Designing a nanobody against ribosome hibernation promoting factor

The target is ribosome hibernation promoting factor from Aeoliella, and the binder is a nanobody (VHH).

Target sequence: MQVRVSTRHGHLSEASKEKITKKVEKLRRLFDRLNDIQVVVDLKDEHNPIVEVQASAEKAKDFVASEKSTEMMAALDLVLDKLEKQLRRYKEKVVERHRDRDREGRQAESEYTADEEE

Starting design: QVQLVETGGGLVQPGGSLRLSCTASGFTFSYHPMTWYRQAPGKQRELVAVISPIIGVANYTDSVRGRFTISRDNTKNMVYLQMNSLKPEDTAVYYCNVEGSGSWGQGTQVTVSS

Predicted structure:
């Protein structure tokens, strides 16, 4: 799994980038097929940083979330919470599709990503 | 108040192309993912595509992947949907939206008929 951390309109220390990398590594526990994570921190408003994370896996949809907070690490925590929910829903949807192939289909669920329609 | 104005719909033959535009106001556009939805007569509104605000990651429902392209211009507060290789099944009213707003525009009609 590769993690890339970058900034827009600003600068992050190597210590901050390492701290971000360590936090995002936990997503692999939720979905071990993740192969690439991109983190972008937008510092246009230094007092209200925006963090966006894209998590990608082979033969699966891309998972993306963004959040703003008064602290960068707090914004990252909110993003990771959103991604965790997306990953859990995706895994549950995959399991439920296998069960339901012998039943009536289910309606597609509303979510941040647009990868599937049922 | 969130305001969303969709344009660019029309009547087109199968295999044709259309470019939809959406002008957004009433919120900080560059902070939010933007979504295209569509609603065919007698059906529920369905998600078509979404684009993230910073990286610009695009995701598509399976039925349009490879044919439709979502894009955005944060300097103009606009989001676009380029629709290629159109099929009769794509006939619907198309809406753009921002998550959590509860506001919808009038939409723009796309009709693909043989």
């Amino acid at each position: 799994m590769q993690v890339r951390v970058s900034t827009r309109h600003g600068h992050l220390s190597e210590a901050s980038k390492e701290k971000i990398t360590k936090k995002v590594e936990k997503l692999r526990r939720l979905f071990d097929r993740l192969n690439d994570i991109q983190v972008v921190v937008d510092l246009k408003d230094e007092h209200n940083p925006i963090v966006e994370v894209q998590a990608s896996a082979e033969k699966a949809k891309d998972f993306v979330a963004s959040e703003k907070s008064t602290e960068m690490m707090a914004a990252l925590d909110l993003v990771l919470d959103k991604l965790e929910k997306q990953l859990r829903r995706y895994k549950e949807k995959v399991v439920e599709r296998h069960r339901d192939r012998d039943r009536e289909g289910r309606q597609a669920e509303s979510e941040y990503t647009a990868d599937e329609e049922e | 108040q969130v305001q969303l104005v969709e344009t660019g719909g029309g009547l087109v033959q199968p295999g044709g192309s259309l470019r939809l535009s959406c002008t957004a106001s009433g919120f900080t556009f560059s902070y939010h993912p933007m979504t295209w939805y569509r609603q065919a007569p007698g059906k529920q509104r369905e998600l078509v595509a979404v684009i993230s605000p910073i990286i610009g990651v695009a995701n598509y429902t399976d039925s349009v992947r490879g044919r439709f392209t979502i894009s955005r211009d944060n300097t103009k507060n606009m989001v676009y949907l380029q629709m290629n290789s159109l099929k009769p099944e794509d006939t619907a009213v198309y809406y753009c939206n921002v998550e959590g707003s509860g506001s919808w525009g009038q939409g723009t009609q796309v009709t693909v008929s043989s």

Residues are numbered sequentially along each chain, not by an antibody scheme. Every structure and outcome here is a computed prediction, untested by experiment.

The starting design lies against the target's beta strands, mostly through its CDR2 loop. Binder I54 and I55 cover the area around target V40 and hydrogen bond through their backbones to target E52, with I54 also bonding to target R8. Binder S52 hydrogen bonds to the same glutamate, V57 rests on target Q54, and N59 bonds to the backbone of target D62. From CDR1, Y31 leans on target I50 and K68. Each new design is made from, and compared with, the best so far, called the incumbent.

1. Problem: Binder I55 touches target Q38, V40 and E52. What does I to L at position 55 do? Solution: Predicted binding is weaker, and the starting design remains the incumbent. No reliable pose emerges, so contacts cannot explain why moving a methyl branch matters.

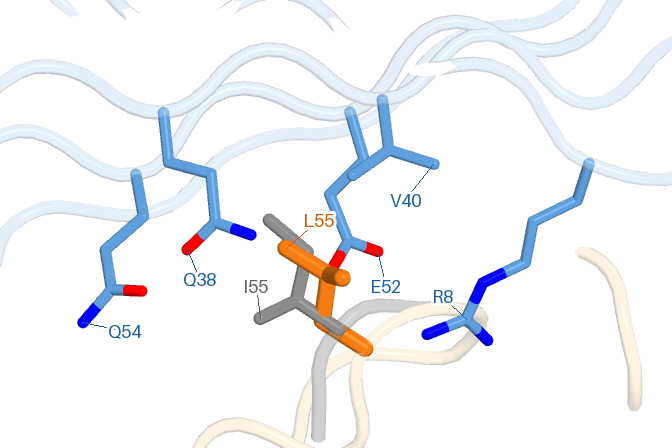
I to L at position 55 near target Q38, V40 and E52, with the old side chain gray, the new one orange and target residues blue. These views use one predicted model apiece and draw its polar contacts as dashes; a bond that most other predictions lack is treated as absent in the text.

2. Problem: I to L at position 55 now comes with G to Q at 56 and N to I at 59. Binder I55 sits as before, G56 grazes target E52, and N59 bonds to the target D62 backbone. How does the combination fare? Solution: The calculation favors it, and all three substitutions carry forward. In a shifted pose, L55 touches target V40 and E52, Q56 remains peripheral, and I59 lies across target D62, F63 and V64. This broader nonpolar packing at 59 probably helps, although the design does not isolate it.

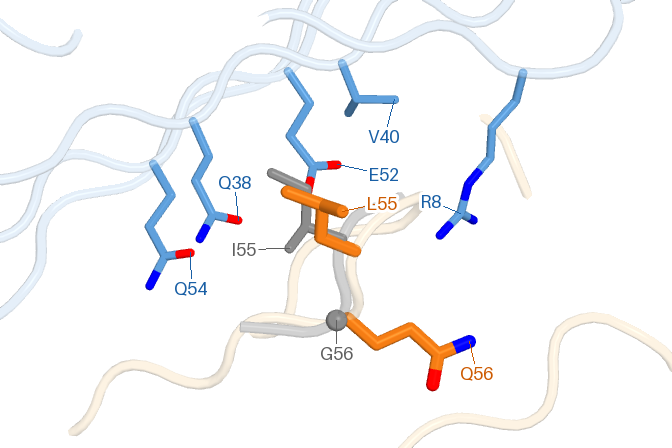
I to L at position 55 and G to Q at 56, near target V40 and E52.

3. Problem: Binder P33, in CDR1, only brushes target S66. What follows from P to L at position 33? Solution: Predicted binding is much stronger, making this the incumbent. L33 settles against target A65 and S66. Leucine extends farther than the compact proline ring, and it likely fills space left open over this strand.

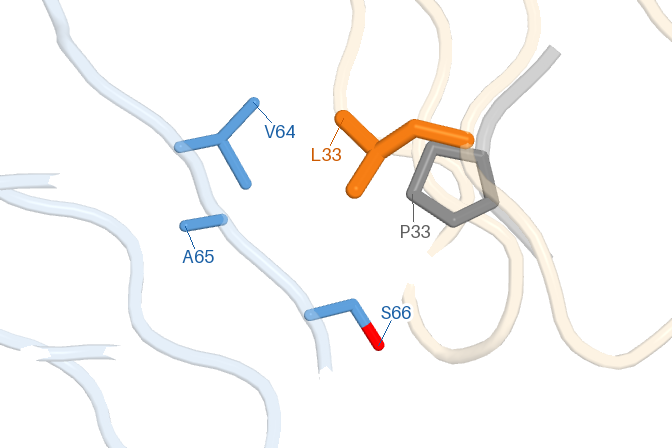
P to L at position 33, with target V64, A65 and S66.

4. Problem: Binder I59 covers target D62, F63 and V64. How does I to M at position 59 compare? Solution: The substitution is disfavored by the calculation, so I59 stays. M59 keeps target F63 and V64 and reaches target Y112, but leaves D62. Both side chains are hydrophobic, which suggests that a compact, branched shape suits this patch better than a flexible one.

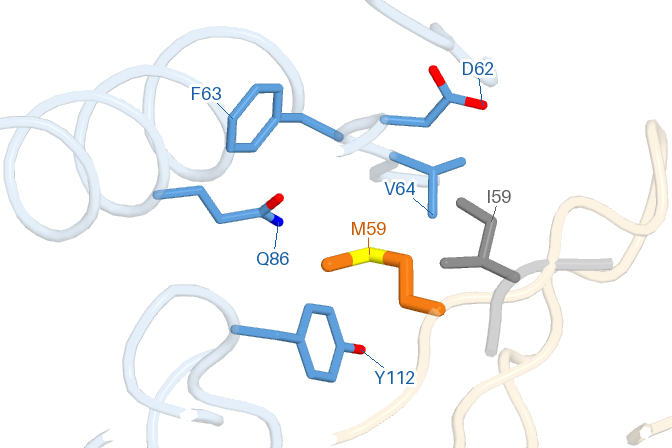
I to M at position 59, with target D62, F63, V64 and Y112.

5. Problem: Binder Y31 contacts target I50 and K68, while L55 contacts target Q38, V40 and E52. What happens with Y to L at position 31 and L to Y at 55? Solution: Predicted binding weakens sharply, and neither is kept. The nanobody cannot be placed with confidence. Losing the ring at 31 or crowding the strands at 55 could each be responsible.

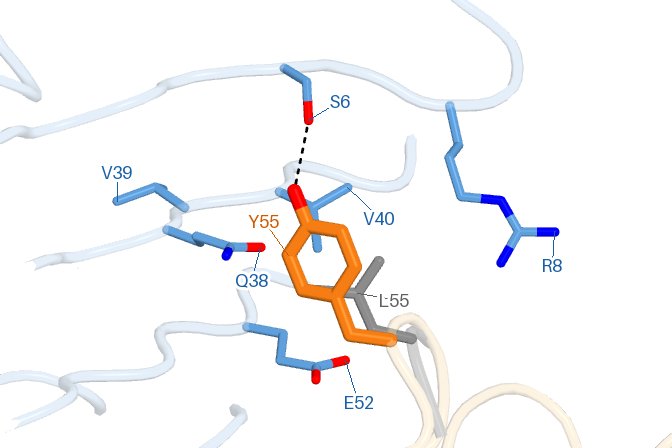
L to Y at position 55, with target R8, Q38, V40 and E52.

6. Problem: Consider L to H at position 33, L to I at 55 and I to N at 59. The old residues touch, respectively, target A65 and S66, the target V40 patch, and target D62 through V64. What is the result? Solution: The calculation prefers the incumbent. I55 preserves the leucine's contacts, but H33 and N59 only skim the target. Lost packing at these two newly polar positions is the likely cost.

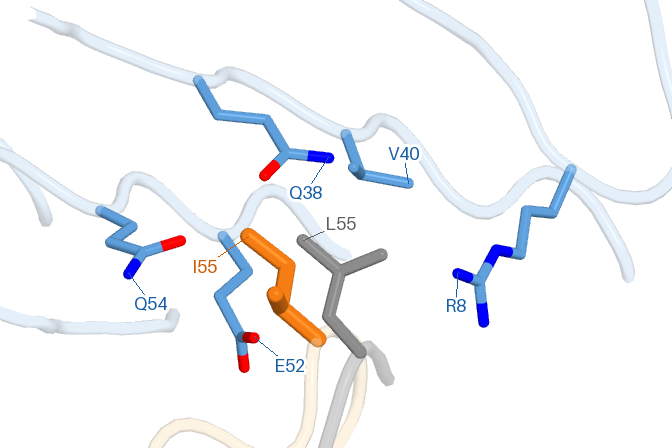
L to I at position 55, with target Q38, V40 and E52.

7. Problem: Binder S52 hydrogen bonds to target E52 and sits against target V64. What does S to Y at position 52 bring? Solution: Predicted binding is far weaker, and serine stays. There is no dependable pose to inspect, but a bulky ring plausibly cannot reproduce the close hydrogen bond of serine's hydroxyl.

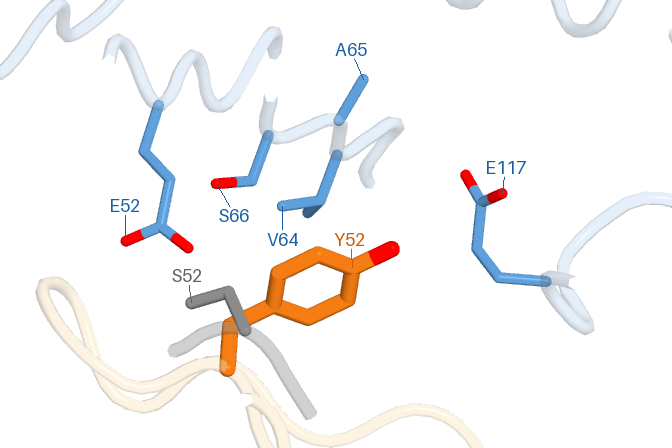
S to Y at position 52, with target E52, V64, A65 and S66.

8. Problem: Neither binder F29 in CDR1 nor S101 in CDR3 touches the target consistently. What comes of F to S at position 29 with S to T at 101? Solution: Predicted binding is stronger, and both join the incumbent. The pose moves, yet neither new residue makes lasting contact, so direct interactions do not explain the gain. An effect on loop shape is possible.

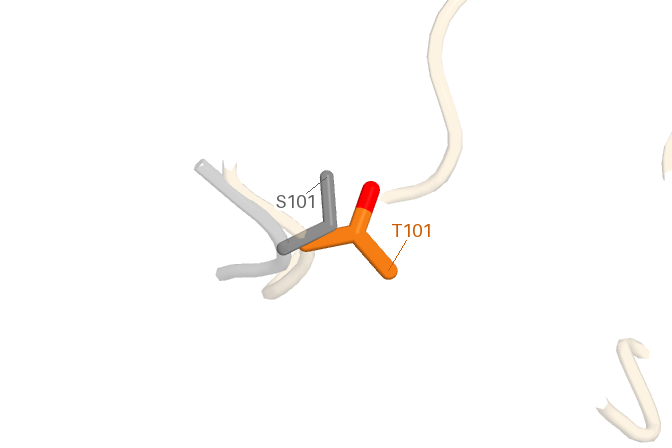
S to T at position 101, with no target residue near enough to draw.

9. Problem: Binder L33 now spans target V64 through S66, S52 bonds to target E52, and V57 touches target Q54 and V64. How do L to M at position 33, S to G at 52 and V to L at 57 fare? Solution: The calculation strongly disfavors them, leaving the incumbent unchanged. No trustworthy pose results. Glycine removes the hydroxyl at 52, a plausible cost, though either larger neighbor could also fit poorly.

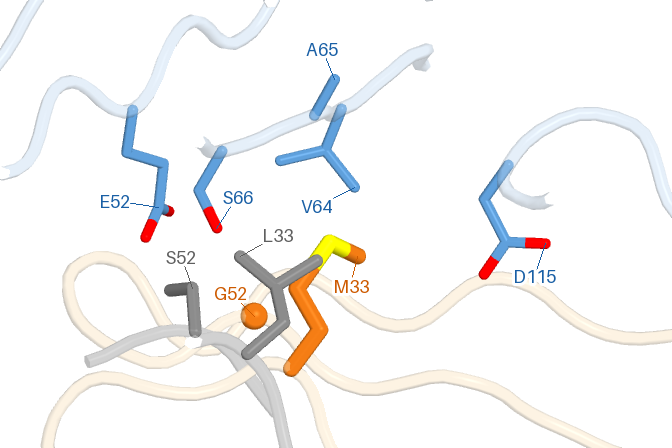
L to M at position 33 and S to G at 52, with target E52, V64, A65 and S66.

10. Problem: Take Y to R at position 31, I to L at 54 and Q to G at 56. Binder Y31 touches target I50 and K68; I54 touches target R8, V40, D42, I50 and E52; Q56 grazes target E52. Which way does the prediction go? Solution: Predicted binding is weaker, and the incumbent stands. In an altered pose, R31 trades target K68 for a salt bridge with target D42, and binder E99 gains packing against target K82. L54 keeps the backbone hydrogen bonds but loses packing against target R8. The added interactions apparently fail to repay those lost.

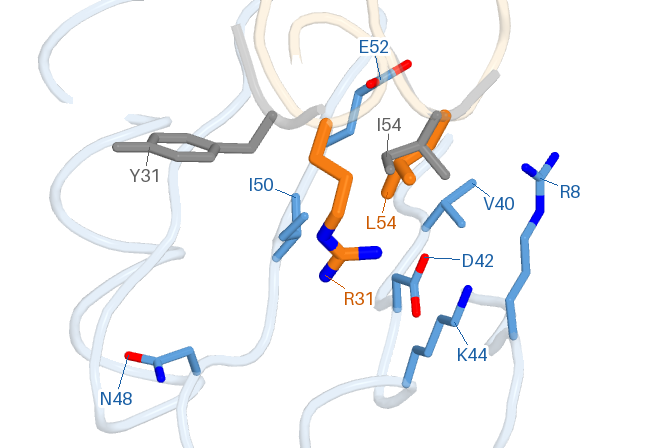
I to L at position 54 and Y to R at 31, with target R8, D42, I50 and E52.

11. Problem: Binder Y31 rests on target I50 and K68, and L55 covers the target V40 patch while its backbone bonds to target E52. What about Y to I at position 31 with L to P at 55? Solution: Predicted binding falls steeply, and both are discarded. No pose is secure. Proline lacks a backbone amide hydrogen and so probably forfeits the bond to the glutamate, but removing the tyrosine may matter too.

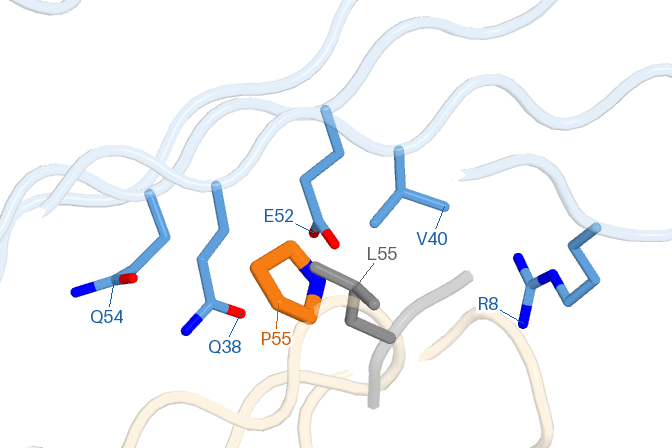
L to P at position 55, with target Q38, V40 and E52.

12. Problem: Binder S52 still bonds to target E52 and touches target V64. How does S to Y at position 52 behave now that the binder carries S29 and T101? Solution: It is again strongly disfavored by the calculation and is dropped. Y52 contacts target E52 and V64 through S66, and bonds to the V64 backbone. However, the nanobody moves, separating binder Y31 from target K68 and binder L33 from target A65 and S66. The ring seems to win contacts by displacing its neighbors.

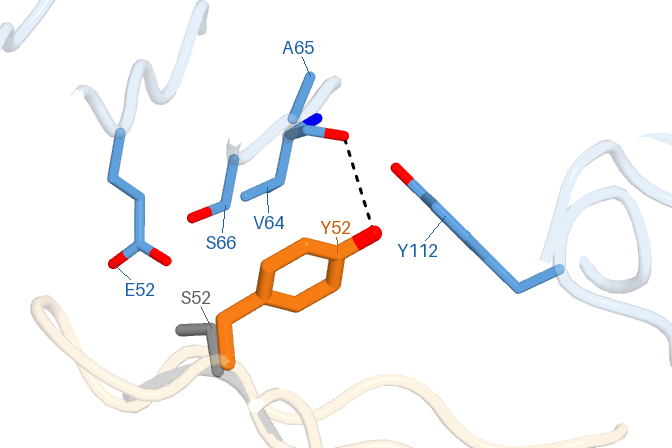
S to Y at position 52, with the old binder laid onto the new pose beside target E52, V64, A65 and S66.

13. Problem: Binder L33 lies along target V64 through S66, and L55 meets target Q38, V40 and E52. What do L to V at position 33 and L to F at 55 do? Solution: Predicted binding is much weaker, so both leucines remain. V33 scarcely reaches target S66. F55 adds target Q54, but binder Y31 loses target K68, and binder I54 loses its bond to target R8 and its contact with target D42. Too little reach at 33, too much bulk at 55, or both may be at fault.

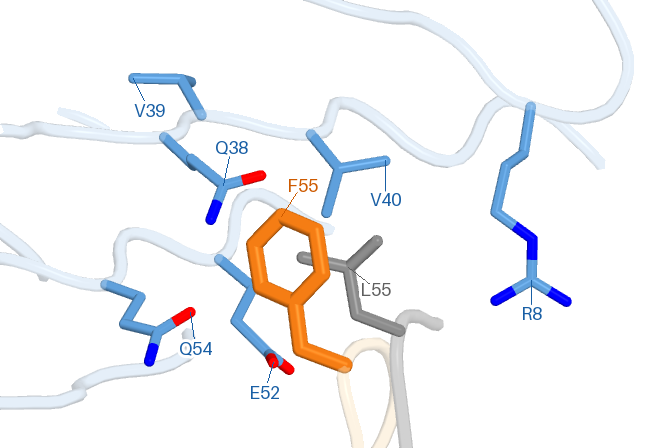
L to F at position 55, with target Q38, V40, E52 and Q54.

14. Problem: Binder I59 rests across target D62, F63 and V64. What is the effect of I to Q at position 59? Solution: The calculation prefers the incumbent by a wide margin. Q59 hydrogen bonds to the target D62 backbone but gives up the packing, and binder I54 leaves target D42 as the pose changes. Nonpolar coverage appears more valuable here than a hydrogen bond.

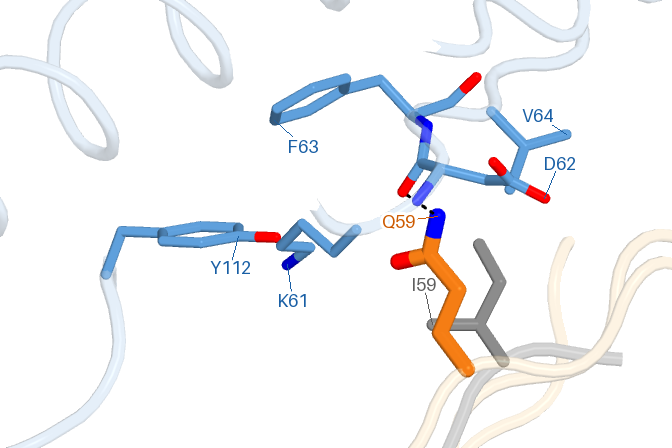
I to Q at position 59, with target D62, F63 and V64.

15. Problem: Binder I54 sits among target R8, V40, D42, I50 and E52, V57 touches target Q54 and V64, and E99 forms a salt bridge with target K82. What follows from I to K at position 54, V to E at 57 and E to Y at 99? Solution: Predicted binding is far weaker, and none carries forward. With no convincing pose, the cause is uncertain. The design puts charges at two packing positions, where shedding water is likely costly, and removes the salt bridge's acid.

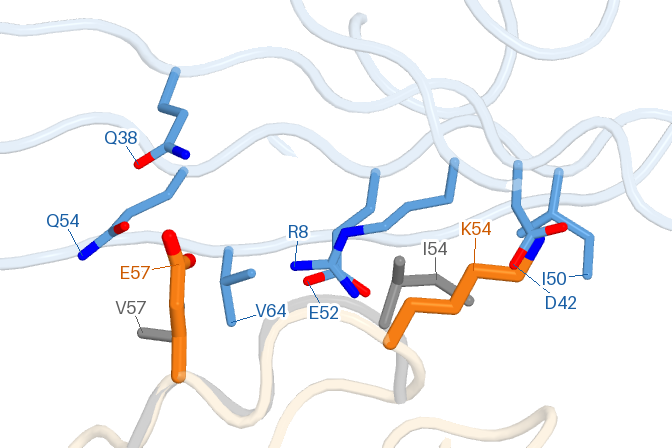
I to K at position 54 and V to E at 57, laid onto the earlier design's pose near target R8, E52, Q54 and V64.

16. Problem: Consider Y to R at position 31, L to F at 33 and L to I at 55. The old residues meet, respectively, target I50 and K68, target V64 through S66, and the target V40 patch. How does this design compare? Solution: It is disfavored by the calculation and set aside. R31 keeps target I50 and bonds to the target N48 backbone, F33 adds target Y112, and I55 retains the leucine's contacts. The nanobody shifts, parting binder I59 from target D62, breaking the salt bridge to target K82, and bringing binder R65 near the likewise positive target K61. These distant changes may outweigh the local additions.

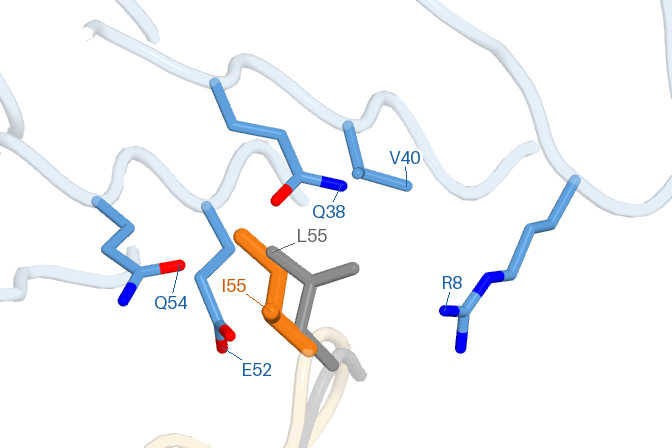
L to I at position 55, with target Q38, V40 and E52.

17. Problem: Binder L33 contacts target V64, A65 and S66. What does L to I at position 33 do? Solution: Predicted binding is essentially unchanged, and the incumbent is retained. I33 keeps target A65 and S66 and exchanges target V64 for Y112. Binder I59 loses target D62, and binder R65 approaches the like charge of target K61. Either isomer seems able to cover this strand.

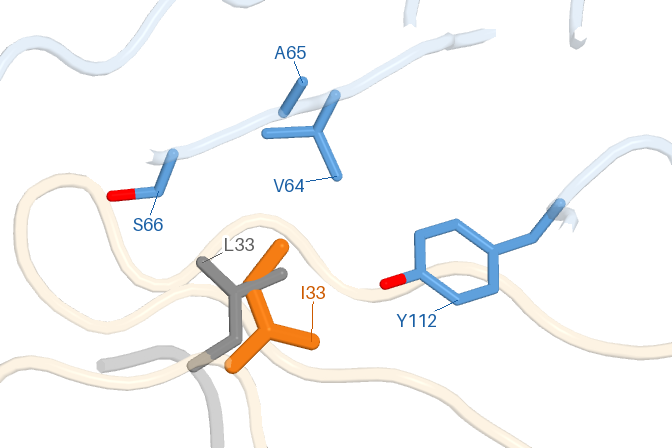
L to I at position 33, with target V64, A65, S66 and Y112.

The best overall is design 8, with a confidently modelled interface and much stronger predicted binding than the start. It carries F to S at position 29, P to L at 33, I to L at 55, G to Q at 56, N to I at 59 and S to T at 101.

Final design: QVQLVETGGGLVQPGGSLRLSCTASGFTSSYHLMTWYRQAPGKQRELVAVISPILQVAIYTDSVRGRFTISRDNTKNMVYLQMNSLKPEDTAVYYCNVEGTGSWGQGTQVTVSS

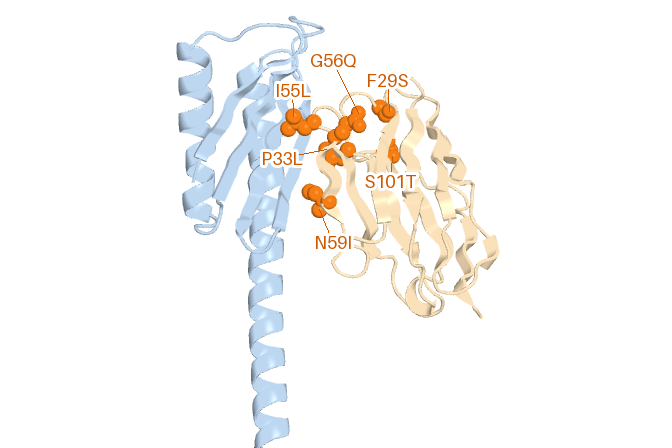
The whole final complex, with the target pale blue, the binder pale orange and side chains that differ from the start as orange spheres.

Against this target, the predictions favor medium-sized aliphatic side chains laid across the strands, around hydrogen bonds to target E52. Binder I54 and L55 supply both packing and backbone bonds, while the small S52 adds its hydroxyl. The clearest preferences are leucine or isoleucine at binder position 33, over target A65 and S66, and isoleucine at 59, over target D62 through V64. Binder Y31, V57 and E99 complete the interface with an aromatic ring, a small hydrophobe and an acid facing target K82, though none is tested alone. Binder S29 and T101 are favored as a pair for reasons the contacts leave open.

The predictions disfavor tyrosine at 52 and glutamine or methionine at 59. Evidence from combined substitutions also cautions against aromatics or proline at 55, charges at 54 and 57, valine or histidine at 33, and replacing Y31. Throughout, the calculation tends to disfavor a new hydrogen bond or salt bridge that comes at the expense of existing packing.